Biochemist: What is the target, and where does the binder sit? The binder is a nanobody, and both chains are numbered sequentially.

Target: MNVSYIAHISGRVQGVYFRASSQQQAIEYSLSGYARNLADGDVEVLLCGDEENIEKMLLWLAHGPEQAKVTEIQHEKVPWQEHHFFSIG

Starting nanobody: DVQLVESGGGLVQPGGSLRLSCAASGRTVSLYALGWFRQAPGKEREFIGAIRPISGRTYYAVSEKGRFTISRDNSKNTLYLQMNSLRPEDTAVYYCAALDPELPYSESGKNDYWGQGTLVTVSS

Modelled complex:
């Protein structure tokens, strides 16, 4: 079932390959969307695709790549948004 | 840091029913599948069933078909195991677990979290 979730990730999450690692993981889970740095130092991630694969991705985001330190993750379901791949930017 | 505390175990007569509870807490607990396992004396730990974190889909071990029901109250972060038609063979320590939704839930992983267990004794 195709759905969209937005996640807000806080911590030491910029400058640690978070967005690139997120893209790689999202591709493995067949998810589209984006990862982008926010001005306040957080990362915003949109996840679009199968809900059970989004579950896997959200847990991955809560830990992030080895160099990141995630201190908070919030997520919510949002209206479906069409994306053809997972972008960084 | 996921924390799990089981309760509701005790002595029950054959044919009886018992409901176990698992209070779950922690920053990421809502992102884990939650499940029940049990371990009888001298036996390997046995998977009973699990419920996925967001979809809510439940999975049960084939051997427990029909007698046990798993449910999750997201407002209380509490997992339940309803056990009916209990038999002496159900005597075991019952464990609540937080399981990575990527991994097969019948096999424990390195990053799983476990409660301390609650003893269920089914005896006359």
């Amino acid at each position: 079932m195709n759905v969209s979730y937005i996640a807000h990730i806080s911590g030491r999450v910029q400058g640690v390959y978070f967005r690139a690692s997120s893209q790689q993981q999202a591709i493995e889970y067949s998810l589209s969307g984006y990862a982008r740095n926010l001005a306040d130092g957080d990362v915003e991630v949109l996840l679009c695709g199968d809900e059970e694969n989004i579950e896997k991705m959200l847990l991955w985001l809560a830990h992030g790549p080895e160099q990141a330190k995630v201190t908070e993750i919030q997520h919510e379901k949002v209206p479906w948004q069409e994306h053809h791949f997972f972008s960084i930017g | 840091d996921v924390q799990l505390v089981e309760s509701g175990g005790g002595l029950v007569q054959p044919g009886g029913s018992l409901r176990l509870s698992c209070a779950a807490s922690g920053r990421t607990v809502s992102l884990y599948a939650l499940g029940w396992f049990r371990q009888a004396p001298g036996k390997e730990r046995e998977f009973i069933g699990a419920i996925r974190p967001i979809s809510g889909r439940t999975y049960y071990a084939v051997s427990e078909k029909g007698r046990f029901t798993i449910s999750r109250d997201n407002s209380k972060n509490t997992l339940y195991l309803q056990m009916n038609s209990l038999r002496p063979e159900d005597t075991a320590v019952y464990y609540c677990a937080a399981l990575d939704p990527e991994l097969p839930y019948s096999e424990s992983g390195k990053n799983d979290y476990w409660g301390q267990g609650t003893l269920v004794t089914v005896s006359s």

Structural biologist: It is acylphosphatase from Colwellia psychrerythraea. Its site centres on a helix bearing acidic E51, E52 and E55, then K56 and hydrophobic L58 and L59, with strands alongside. All structures and outcomes here are computed from models of the interface, not measured.

Biochemist: Each round builds on the reference, the best design so far. I claim Y to N at position 59 binds about as well as the start. True or false?

Structural biologist: True, as predicted. This CDR2 tyrosine only grazes target E52, and asparagine makes no lasting contact, so there seems little to lose. The start remains the reference.

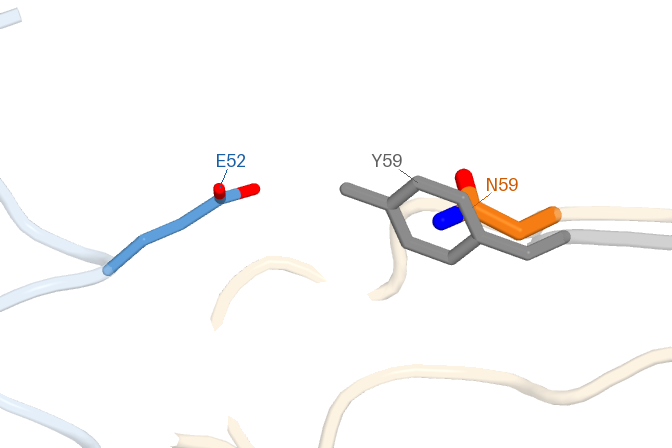
Y to N at position 59 near target E52, with the old side chain gray, the new one orange and target residues blue. In every panel, a dashed line is a polar contact in that particular model; the discussion ignores those that don't recur across predictions.

Biochemist: What are Y to L at position 32 and E to L at position 102 likely to do to binding?

Structural biologist: Diminish it, the prediction says. Binder L32 still touches target L59 but lacks tyrosine's hydrogen bond to target H63. Binder L102 rests against target K56 without the salt bridge. Either polar loss could matter.

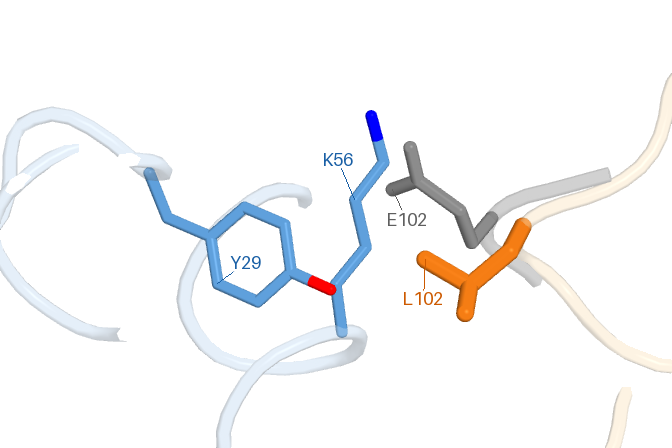
E to L at position 102, with target Y29 and K56.

Biochemist: With R to N at position 52 and P to A at position 101, does it bind less well?

Structural biologist: Yes, predicted binding is far weaker. In the reference, binder R52 pairs with target E52 and E55, and binder P101 lies against target L59. The variant cannot be placed reliably, so its contacts are unknown.

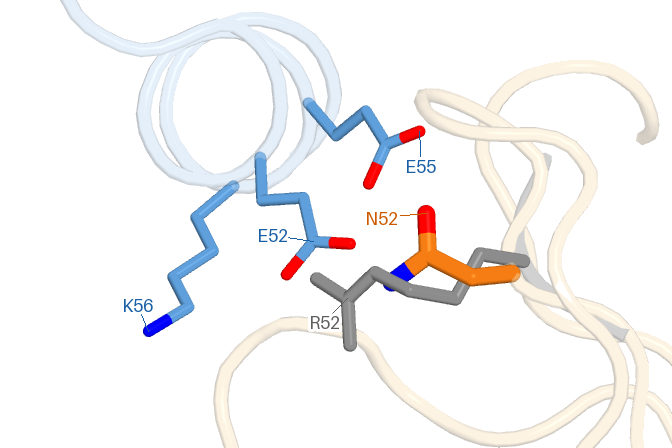
R to N at position 52, overlaid on the earlier pose, with target E52, E55 and K56.

Biochemist: Would R to K at position 52 with R to A at position 57 gain or lose affinity?

Structural biologist: It is expected to lose. Lysine keeps the salt bridges to target E52 and E55, but alanine drops the one from binder R57 to target E52. Removing positive charge beside an acidic patch plausibly hurts, though neither mutation is isolated.

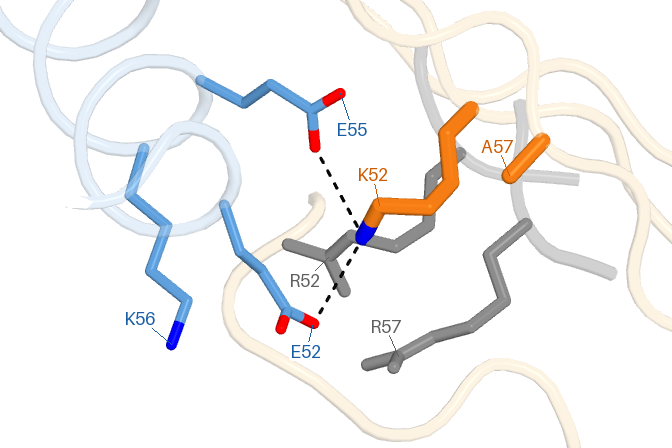
R to K at position 52 and R to A at position 57, with target E52, E55 and K56.

Biochemist: Is I to L at binder position 54 neutral?

Structural biologist: No, it is predicted to help. Leucine keeps the packing against target E51 and E55 and the backbone hydrogen bond to E55, and also reaches target Y5. Branching farther from the backbone may fit better here. This becomes the reference.

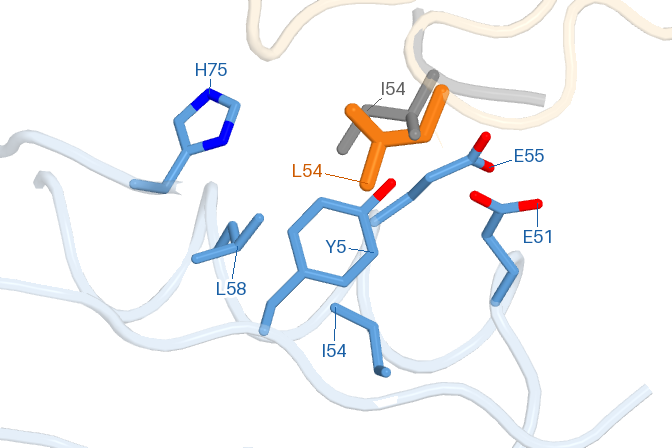
I to L at position 54, with target Y5, E51, E55 and L58.

Biochemist: I claim R to G at position 27 with L to I at position 54 leaves binding about equal. True?

Structural biologist: False; modelled binding is worse. Glycine loses arginine's contact with target T71. Isoleucine keeps leucine's partners and even touches target H75, yet it undoes the previous round, so either mutation may contribute.

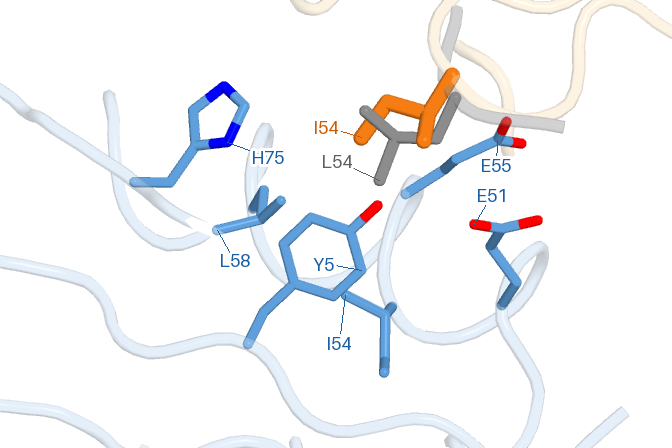
L to I at position 54, with target Y5, E51, E55 and H75.

Biochemist: What is S to R at position 55 likely to do?

Structural biologist: Greatly diminish predicted binding. The binder's serine hydrogen-bonds to target E52 and E55. Arginine loses those bonds, lies against target E51 and approaches the like charge of target K77, while binder R57 loses its salt bridge. Even beside acids, a long cation apparently fits poorly here.

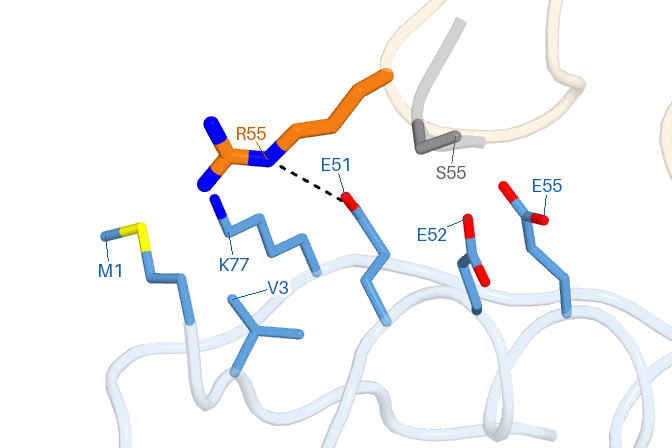
S to R at position 55, with target E51, E52, E55 and K77.

Biochemist: Does P to L at position 53 with P to Q at position 101 bind less well than the reference?

Structural biologist: Yes, far less well in the prediction. Both prolines sit against target E55, and binder P101 also meets target L59. No dependable pose emerges for the variant; the rigid rings may help shape CDR2 and CDR3.

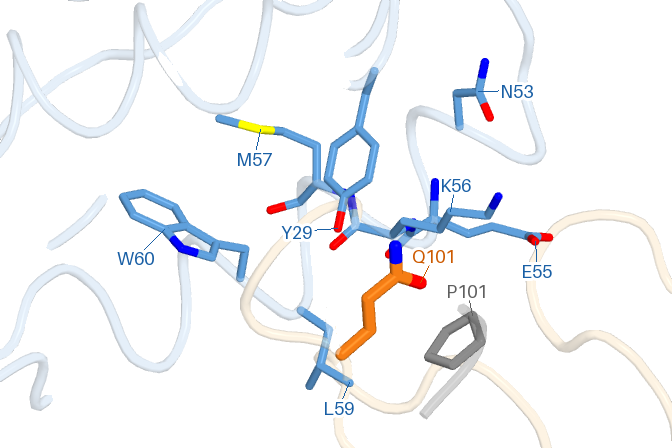
P to Q at position 101, overlaid on the earlier pose, with target E55, K56 and L59.

Biochemist: Assess E to A at position 107 with D to N at position 112. Gain or loss?

Structural biologist: A gain in predicted affinity, and both enter the reference. Neither CDR3 position touches the target steadily before or after, so contacts don't explain it. Shedding two negative charges may ease repulsion from the acidic site.

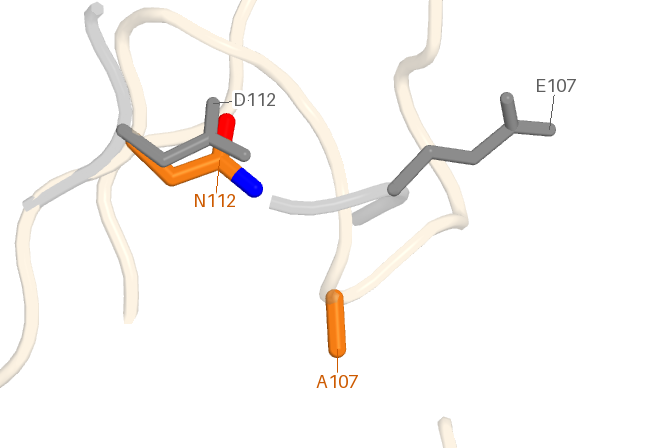
E to A at position 107 and D to N at position 112, with the old binder overlaid on the new pose.

Biochemist: Is E to A at position 102 with N to Y at position 111 neutral?

Structural biologist: No, it is computed to be highly detrimental. In this reference, binder E102 hydrogen-bonds to target Y29 and touches target K56, while binder N111 brushes target L59 and H63. Tyrosine might crowd that edge, but the variant's placement is too uncertain to tell.

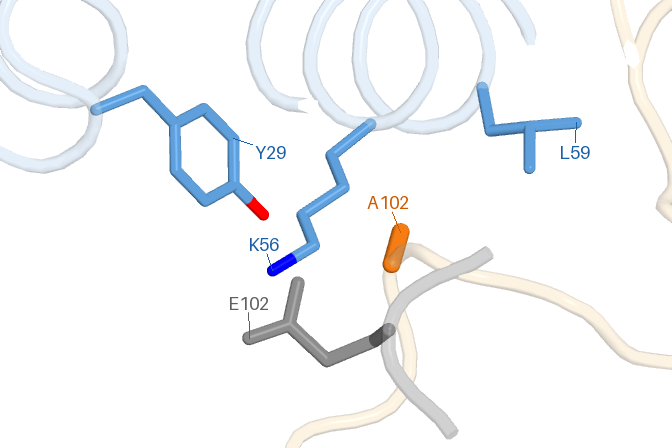
E to A at position 102, with target Y29, K56 and L59.

Biochemist: True or false: L to Y at position 31 binds about as well as the reference?

Structural biologist: False; it is predicted to bind far worse. Leucine nestles against target L58 and L59. Tyrosine retains both and adds packing and hydrogen bonds with target H75 and I73, so the contacts don't explain the drop. Perhaps the larger, more polar ring is costly to accommodate.

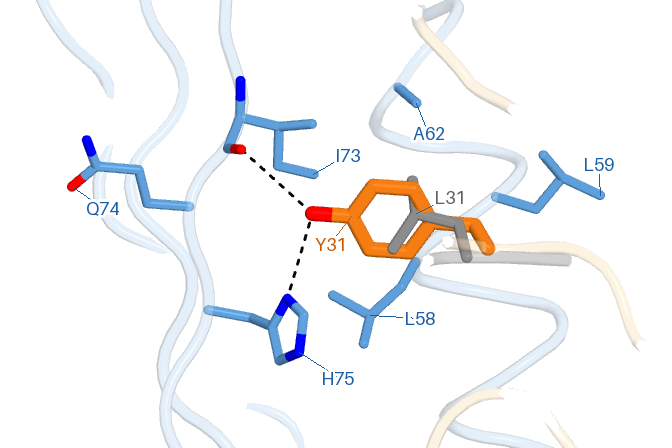
L to Y at position 31, with target L58, L59, I73 and H75.

Biochemist: What should P to E at position 53 with L to V at position 54 do?

Structural biologist: Sharply diminish predicted binding. The variant has no trustworthy pose. Glutamate would put negative charge where proline meets target E55, and valine may be too short to match leucine's fit against target Y5, E51, E55 and L58.

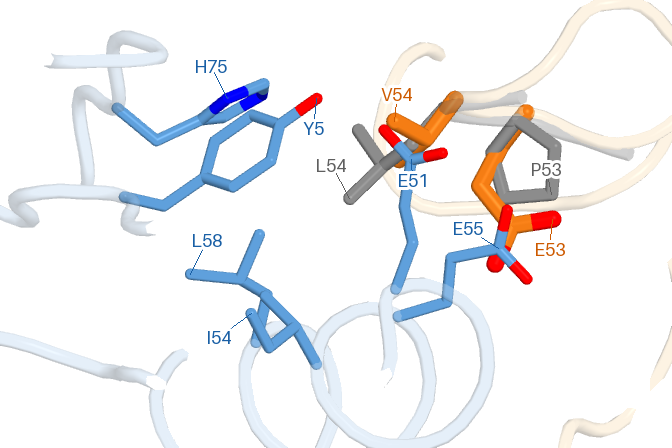
P to E at position 53 and L to V at position 54, overlaid on the earlier pose, with target Y5, E51, E55 and L58.

Biochemist: Does N to D at position 112 weaken binding?

Structural biologist: Yes, in the model. Neither residue has a stable target contact, but they are alike in size and differ in charge, which suggests longer-range repulsion. This supports a role for binder N112 in the earlier paired gain.

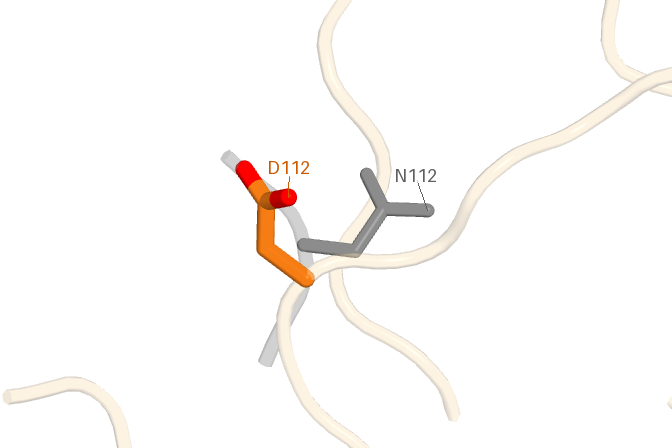
N to D at binder position 112.

Biochemist: Would L to I at position 54, alone, gain or lose affinity?

Structural biologist: It is predicted to lose. Both isomers touch target Y5, E51, E55 and L58 and keep the backbone hydrogen bond. The partners don't distinguish them, so the recurring preference for leucine probably reflects shape.

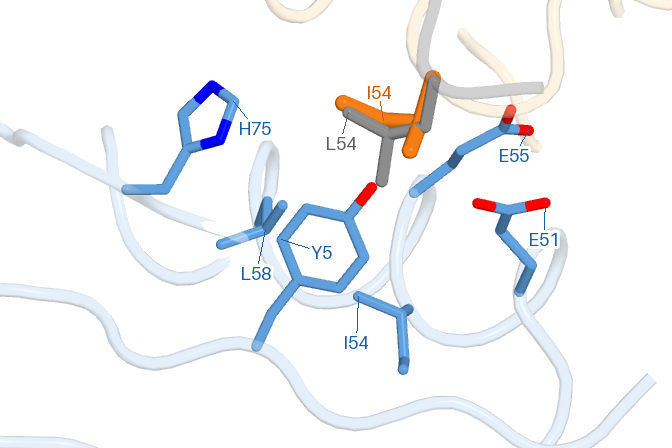
L to I at position 54, with target Y5, E51, E55 and L58.

Biochemist: Is P to Q at position 101 neutral by itself?

Structural biologist: No, predicted binding suffers. Proline lies across target E55, K56 and L59; glutamine keeps only E55, and binder E102 loses its hydrogen bond to target Y29. A compact nonpolar ring seems better suited to this helix face.

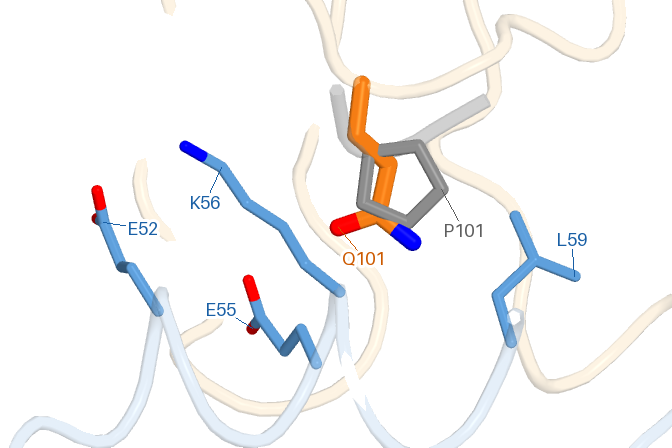
P to Q at position 101, with target E52, E55, K56 and L59.

Biochemist: I claim P to G at position 53 with S to T at position 55 matches the reference. True?

Structural biologist: False; computed binding is far worse. Glycine trades proline's packing against target E55 for a backbone hydrogen bond. Threonine touches target E51 and E52 but loses serine's backbone bond to target E55. Added flexibility, added bulk or both may unsettle CDR2.

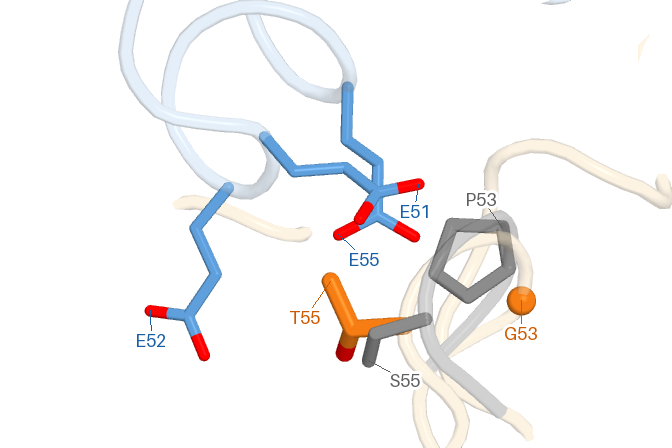
P to G at position 53 and S to T at position 55, with target E51, E52 and E55.

Biochemist: What are E to A at position 102 and Y to R at position 105 likely to do?

Structural biologist: Enhance predicted binding, so both join the reference. Alanine still touches target K56 but loses the hydrogen bond to target Y29, and binder position 105 has no persistent contact either way. The more positive overall charge may explain what the contacts cannot. The same alanine fares badly alongside binder Y111, which casts suspicion on that tyrosine without isolating it.

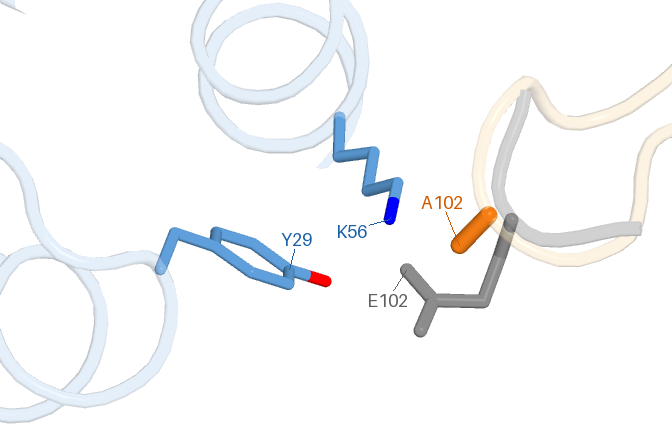
E to A at position 102, with target Y29 and K56.

Biochemist: Which design is best overall?

Structural biologist: That one, carrying L54, A102, R105, A107 and N112. It is predicted to bind far better than the start, with a confidently modelled interface.

Its sequence: DVQLVESGGGLVQPGGSLRLSCAASGRTVSLYALGWFRQAPGKEREFIGAIRPLSGRTYYAVSEKGRFTISRDNSKNTLYLQMNSLRPEDTAVYYCAALDPALPRSASGKNNYWGQGTLVTVSS

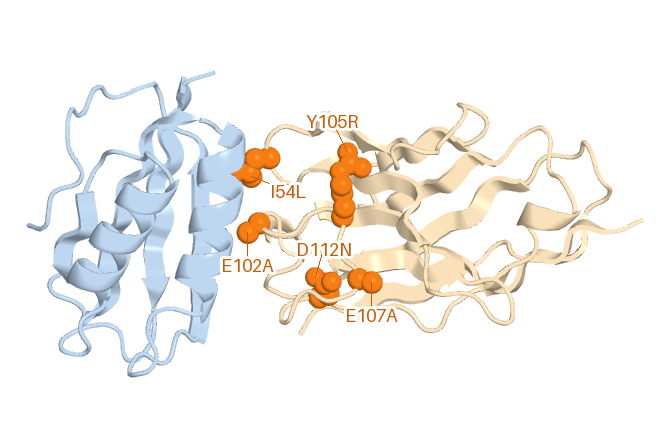
The final complex, with the target pale blue, the binder pale orange and side chains that differ from the start as orange spheres.

Biochemist: So what does this target want from a binder?

Structural biologist: The predictions favor a CDR2 fitted to the target's acidic helix: arginines at binder positions 52 and 57 for salt bridges, proline at 53, leucine at 54 and a small serine at 55. Around target L59, they favor binder L31, Y32 and P101. Support for binder positions 32, 52, 53 and 57 comes only from paired mutations. They also favor a less acidic CDR3, even away from direct contact.

They disfavor isoleucine at binder position 54, arginine at 55, tyrosine at 31, aspartate at 112 and replacing either interface proline. Positive charge appears to help only where it fits, and extra contacts alone do not ensure better predicted binding.